# Minibinder variants against antitoxin HicB

The binder covers a surface of antitoxin HicB from Alcaligenaceae made up of a short strand, a helical face rich in acidic residues, and nearby loops. It is an 88-residue minibinder that meets this surface mainly through its second and fourth helices.

Target sequence: MKYPFVLTPDAPGFTVTFPDLPEAITYGETKEEAIDLAYDCLVTALDFYFDDMRAVPEPSKVKDEQYAVTLPASVTVKVKLLNEMTKQRIKQADLARLMNLSPTQVNRMVNLHRATKVDTLDRAFKALGKTLEFEVI

Starting binder sequence: FKEELERLVKAYGPGAEPYFLFIFRLYDYLLKKASPKLREKLAKEFREALEEVVEKAERGEISFGEGSKKLFSLLREKREEVMEELEN

Predicted structure:
Amino acid sequence: MKYPFVLTPDAPGFTVTFPDLPEAITYGETKEEAIDLAYDCLVTALDFYFDDMRAVPEPSKVKDEQYAVTLPASVTVKVKLLNEMTKQRIKQADLARLMNLSPTQVNRMVNLHRATKVDTLDRAFKALGKTLEFEVI
Amino acid sequence: FKEELERLVKAYGPGAEPYFLFIFRLYDYLLKKASPKLREKLAKEFREALEEVVEKAERGEISFGEGSKKLFSLLREKREEVMEELEN
């Protein structure tokens, strides 16, 4: 998943804003610093969606010459899990019962700062009636 | 943090508000996740850092960029600590 962001000159530095996540905003004293902060800014905003169990907005198309953050695969799969749970109105307790896991194990899956094995995420999507499919392009 | 936000907006202008609101939202998120002991430590350290930034901002001794970066960096560091605690 690839989220576009906008650098706006705001002397002496640059603001970072995300069209798809208006609450995500940060500032770098240089262009390079602002770009480096864009990833952490995005992940911080995503943490709020996970905490609230709200669907993360789908990214806008990245146009030529736009800056963007490409989410790591581990983060991308968790965002997709959150959005599928939200779409199906499946709460963490429901998923725990469907997978025969503890509430703590499910909470770990929907936390961007906790590691989860790919096979466990695959089981989560199967429990939701979905199939994970990966492409290397 | 309404009073502190008003002081920062007075020092830096109304355009600063969204940045500090985002920082305060991260603070609230971390407090919710932290244990009682870690929550007390986080609250103390963040309030001390925030007051320092606010006072320096009012004296013109810290730029908007330096002030917001200092607070955001502190909370990113605390996020690591909170998440390590949850692992145990």

All structures and outcomes described here are computed predictions, and none comes from an experiment. Each variant makes one change to the incumbent, the best binder so far, and is compared with it.

1. Y19N makes the modelled interaction far weaker than that of the starting design, which remains the incumbent. Binder Y19, in the second helix, lies against target T15, I25, T26 and Y27. With asparagine, the binder cannot be placed reliably, which suggests that a small polar amide is a poor cover for this patch.

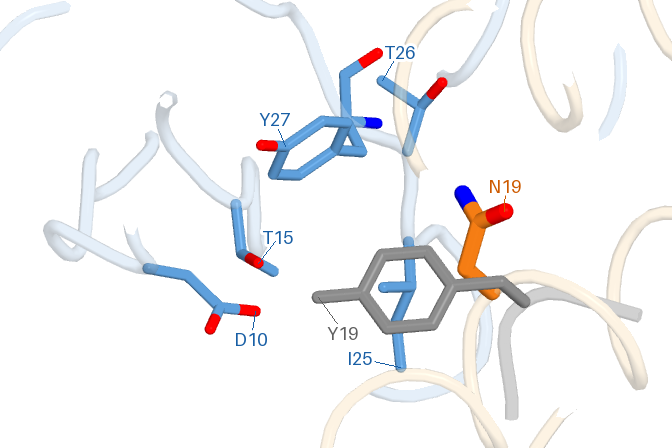
Y19N beside target D10, T15, I25, T26 and Y27, with the old side chain in gray, the new one in orange and target residues in blue. Only one of the repeated predictions is pictured each time, with dashes for its possible hydrogen bonds; only those that persist from model to model count as bonds in the text.

2. F22I also leaves the modelled interaction much weaker and is dropped. Binder F22, a turn further along, nestles among target E23, A24, I25, C41, T44, A45 and F48. The isoleucine variant has no dependable docked position, probably because a shorter, branched side chain cannot fill the space the ring occupies.

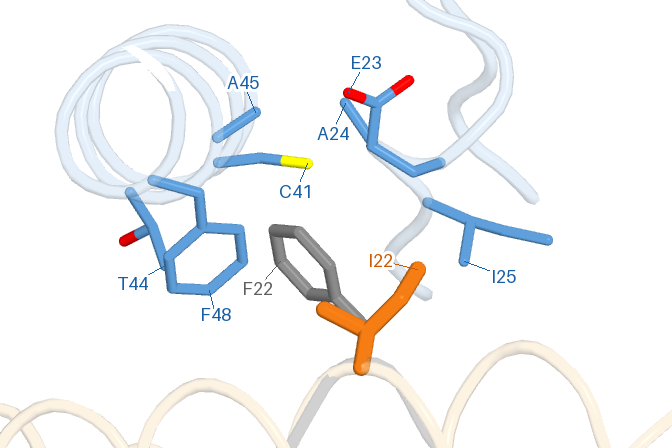
F22I laid onto the earlier design's pose, among target residues including I25, C41, T44 and F48.

3. With Y19I, the modelled interaction gets far stronger, and this variant becomes the incumbent. Of the tyrosine's partners, isoleucine keeps only target I25. Elsewhere, binder R79 gains a salt bridge to target D40, and binder E87 gains one to target R114. A compact hydrophobic side chain may suit the strand while letting the fourth helix settle better.

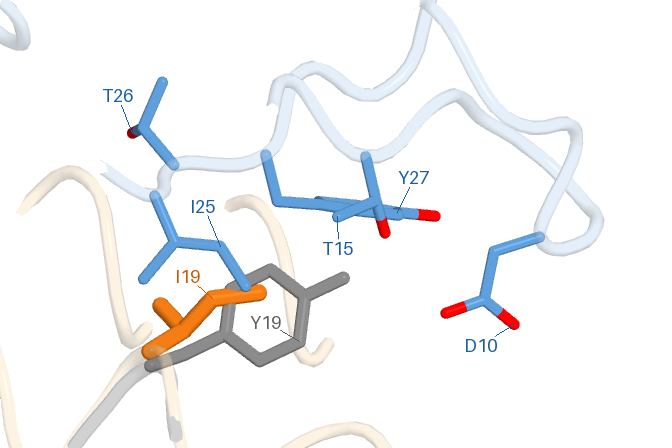
Y19I with target D10, T15, I25, T26 and Y27.

4. R79Y weakens the modelled interaction sharply and is not kept. Binder R79, in the fourth helix, forms a salt bridge with target D40, hydrogen-bonds to T44 and rests against H113. Tyrosine hydrogen-bonds to target D47 and H113 but offers no positive charge to this acidic face, a likely cause of the drop. Binder E87 also loses its salt bridges to target R108 and R114.

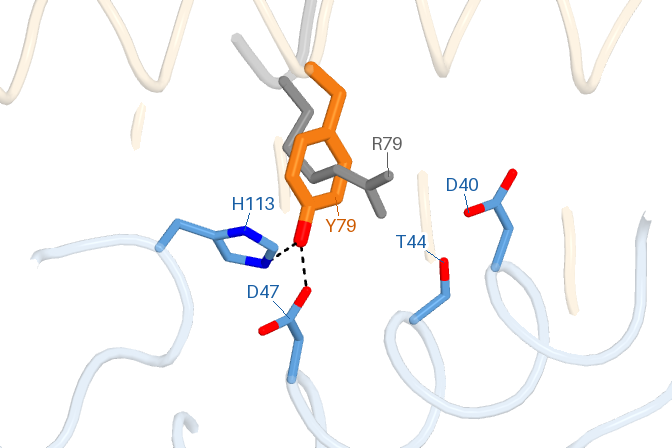
R79Y with target D40, T44, D47 and H113.

5. E87A gives a weaker modelled interaction, so the incumbent stands. Binder E87, near the end of the fourth helix, pairs with target R108 and R114, whereas alanine only grazes R114. Binder R79 also loses its bridge to target D40. New contacts from binder E66, K69 and F72 apparently do not make up for the missing charge pairs.

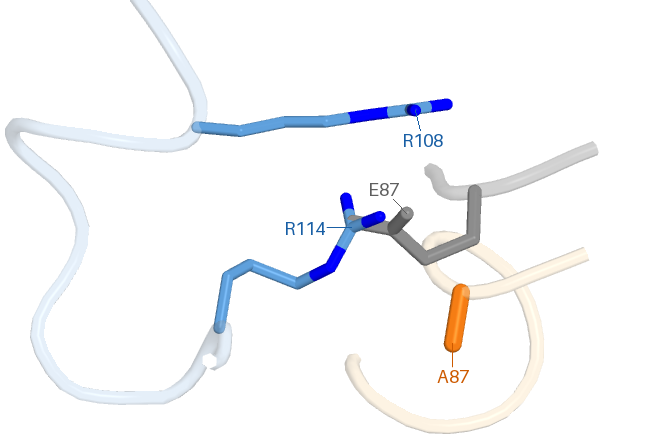
E87A beside target R108 and R114.

6. After G65S, the modelled interaction is far weaker, and glycine stays. Binder G65, early in the fourth helix, hardly meets target Y27 and E29. Serine presses against the first and hydrogen-bonds to the second, yet binder E87 loses both its salt bridges. Even a small side chain here may lever the far end of the helix out of place.

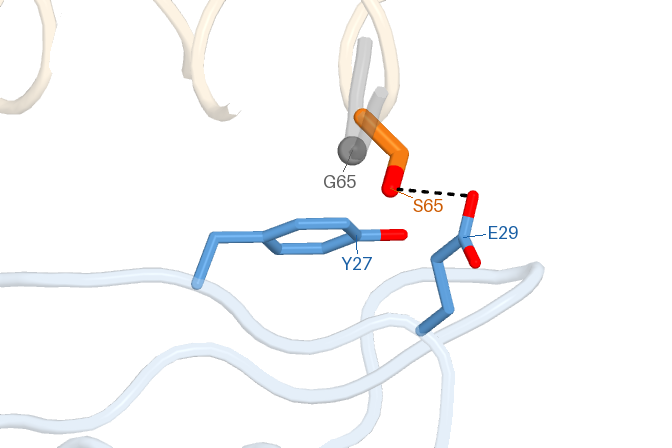
G65S beside target Y27 and E29.

7. F22Y greatly weakens the modelled interaction and is set aside. Tyrosine adds only a hydroxyl, but the complex no longer has a trustworthy predicted arrangement. The largely nonpolar site around target I25, C41, A45 and F48 may have neither room nor a hydrogen-bond partner for that group.

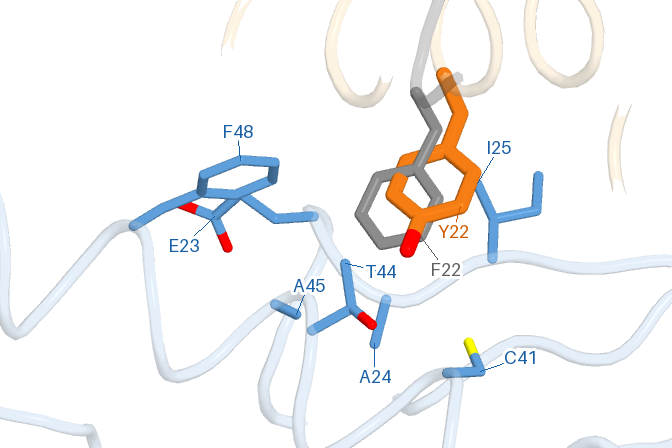
F22Y among target E23, A24, I25, C41, T44, A45 and F48.

8. Y29T produces a far weaker modelled interaction and is rejected. Binder Y29, in the second helix, lies across target D47, F48 and D51, while threonine just brushes D52. The binder shifts, and although its R79 reaches target D47 and D51, its F22 leaves target C41, T44 and F48. The tyrosine ring seems to help keep F22 seated.

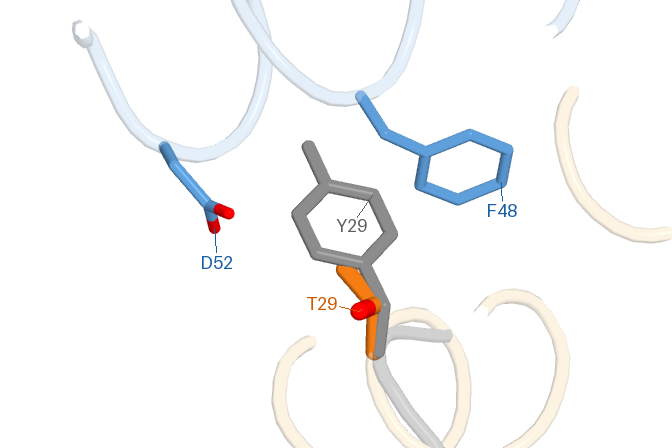
Y29T near target F48 and D52, with the old binder laid onto the new pose.

9. E87D strengthens the modelled interaction, making Y19I+E87D the incumbent. Glutamate pairs with target R108 and R114, and the shorter aspartate keeps only the R114 bridge in this variant. Unlike alanine, it preserves a negative charge beside these arginines, but the contacts do not explain why it outperforms glutamate.

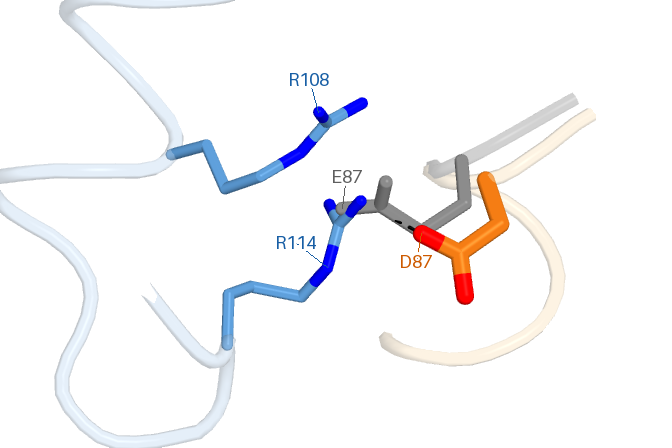
E87D beside target R108 and R114.

10. With M83E, the modelled interaction gets weaker, so methionine is retained. Both side chains reach from the fourth helix to lie against target H113, so the contacts alone show no cause. One possibility is that a carboxylate pays more than methionine does for being partly shielded from water.

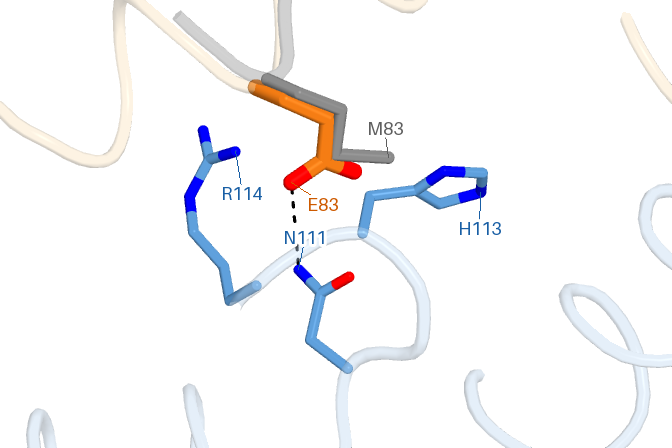
M83E with target N111, H113 and R114.

11. Y29K makes the modelled interaction much weaker and is discarded. Lysine trades the ring's packing against target D47, F48 and D51 for a salt bridge to D52. As with threonine, the binder moves and its F22 loses target C41, T44 and F48, despite new packing along the fourth helix. A complementary charge appears to be no substitute for the ring.

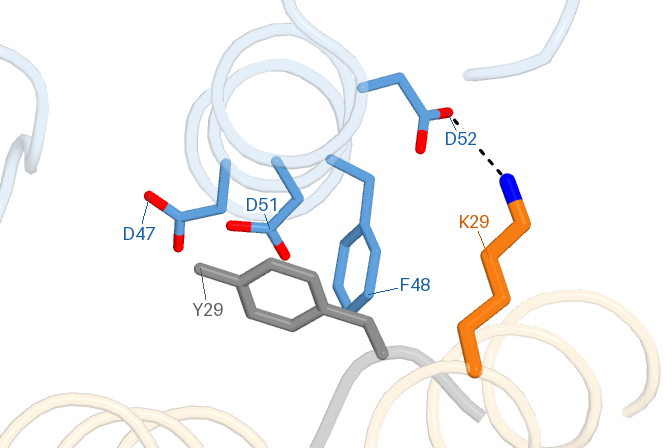
Y29K with target D47, F48, D51 and D52.

12. R76E weakens the modelled interaction, and the incumbent holds. Binder R76, in the fourth helix, lies against target D40 and forms a salt bridge with it. Glutamate stays in contact but brings two negative charges together, which probably accounts for the loss. Binder R79 meanwhile switches its bridge from target D40 to D47.

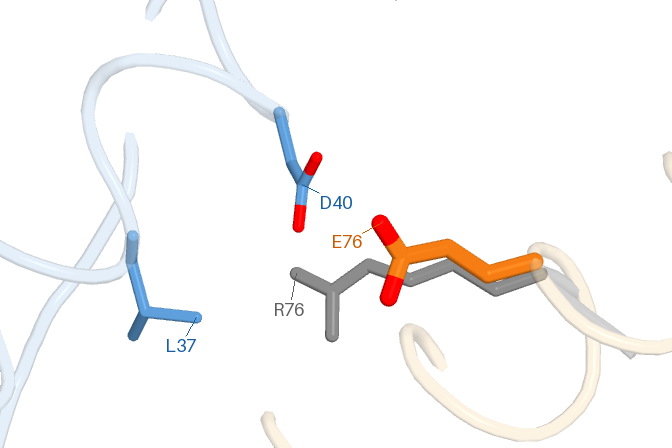
R76E beside target L37 and D40.

13. S63T leaves the modelled interaction about the same and is not adopted. Binder S63, in a loop, hydrogen-bonds to target E29, which threonine scarcely reaches. Binder E66 also ceases to sit close to that same acid, so the lost bond and the eased repulsion may cancel out.

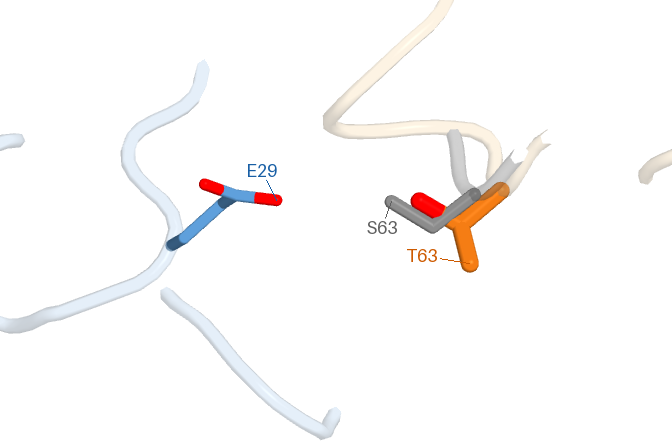
S63T beside target E29.

14. Under I19T, the modelled interaction becomes far weaker, and isoleucine stays. Binder I19 sits against target I25, but threonine makes only glancing contact. Both side chains branch at the same point, so the loss likely reflects threonine's smaller size and polar hydroxyl, in line with the asparagine result.

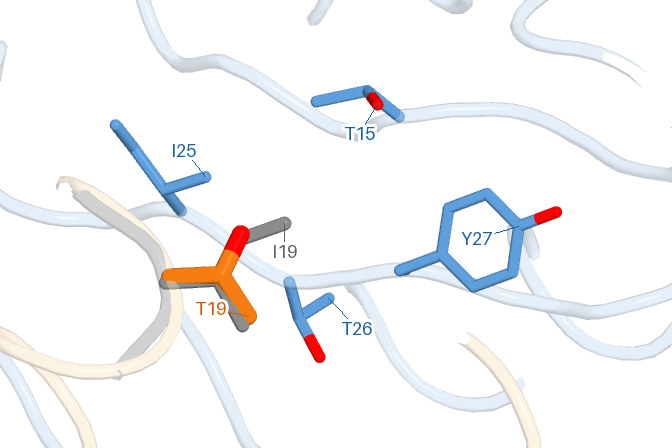
I19T with target T15, I25, T26 and Y27.

15. R76L yields a stronger modelled interaction, and the incumbent is now Y19I+R76L+E87D. Leucine still rests against target D40, although binder positions 76 and 79 both give up their salt bridges to it. Binder F72 gains packing against target L37 and D40, and binder K69 against target E33. Closer packing may outweigh the lost bridges, without the repulsion that glutamate brings.

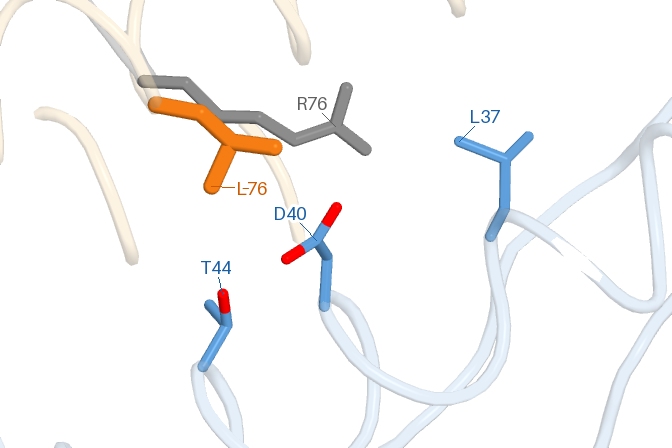
R76L with target L37, D40 and T44.

16. F64S makes little difference to the modelled interaction, so the incumbent is unchanged. Binder F64, at the start of the fourth helix, touches target Y27, while serine finds no lasting partner. Binder S63 also loses its hydrogen bond. New salt bridges, from binder R25 to target D51 and from binder K69 to target E29, may compensate.

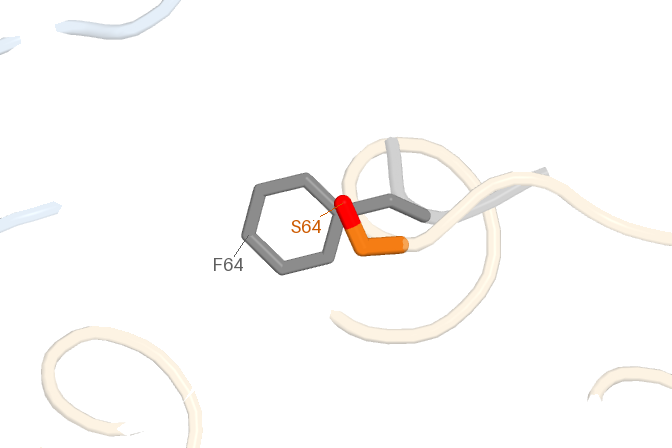
F64S with the old binder laid onto the new pose and no target residue near enough to draw.

17. R25P severely weakens the modelled interaction and goes no further. Binder R25 leans on target F48 and pairs with D52, though it lies near the like-charged target R54. With proline, no convincing binding arrangement emerges. Proline removes those contacts and, lacking a backbone amide hydrogen, probably distorts the second helix too.

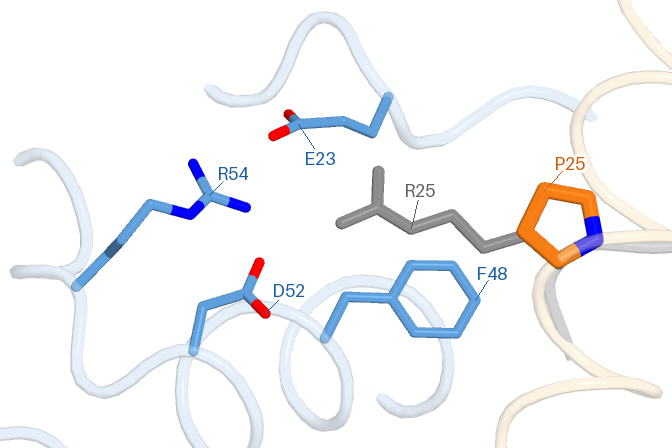
R25P laid onto the earlier design's pose, with target E23, F48, D52 and R54.

18. With F64R, the modelled interaction holds roughly level, and the change is not carried forward. Arginine exchanges packing against target Y27 for a salt bridge to target D10, and binder R25 gains one to target D51. Together with the serine result, this suggests that position 64 tolerates very different side chains.

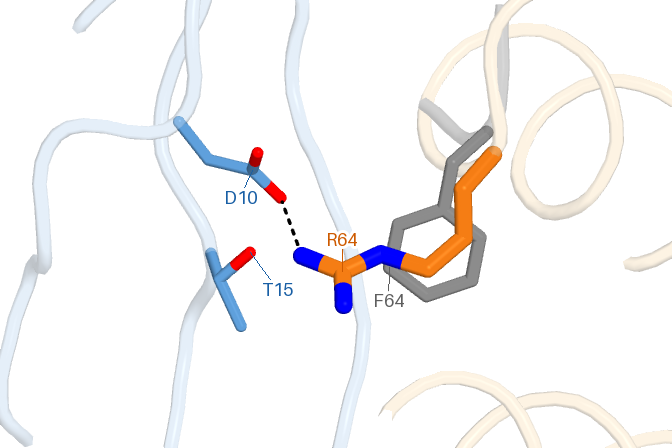
F64R near target D10 and T15, with the old binder laid onto the new pose.

19. K69Y has no clear effect on the modelled interaction, and lysine remains. Binder K69, in the fourth helix, forms a salt bridge with target E33. Tyrosine lies against target L37 instead, while binder F72 loses touch with target T44. The exchange of charge pairing for nonpolar contact appears about even.

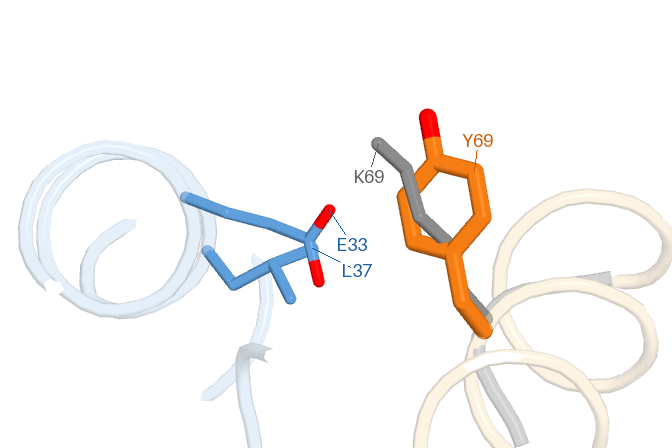
K69Y beside target E33 and L37.

The best design overall is Y19I+R76L+E87D. Its modelled interaction is far stronger than that of the starting design, and its interface is predicted with confidence.

Final binder sequence: FKEELERLVKAYGPGAEPIFLFIFRLYDYLLKKASPKLREKLAKEFREALEEVVEKAERGEISFGEGSKKLFSLLLEKREEVMEELDN

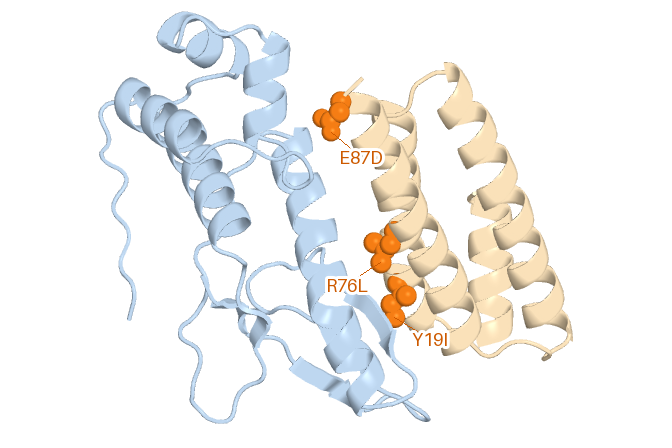
The whole final complex, with the target in pale blue, the binder in pale orange and side chains that differ from the start as orange spheres.

On the binder's second helix, the predictions favor closely fitting hydrophobic and aromatic side chains: isoleucine at 19 against target I25, phenylalanine at 22 between the target's strand and helix, and tyrosine at 29 across target D47, F48 and D51. On the fourth helix, they favor glycine at 65, leucine at 76 beside target D40, arginine at 79 by target T44 and D47, and methionine at 83 against target H113. Binder position 87 does best with an acid, preferably aspartate, which pairs with both target R108 and R114 in the final model. Binder positions 63, 64 and 69 accept the changes tried.

The predictions argue against small polar residues at binder position 19, isoleucine or even tyrosine at 22, proline at 25, and loss of the ring at 29. They also disfavor added bulk at 65, glutamate at 76 or 83, and removal of the charge at 79 or 87.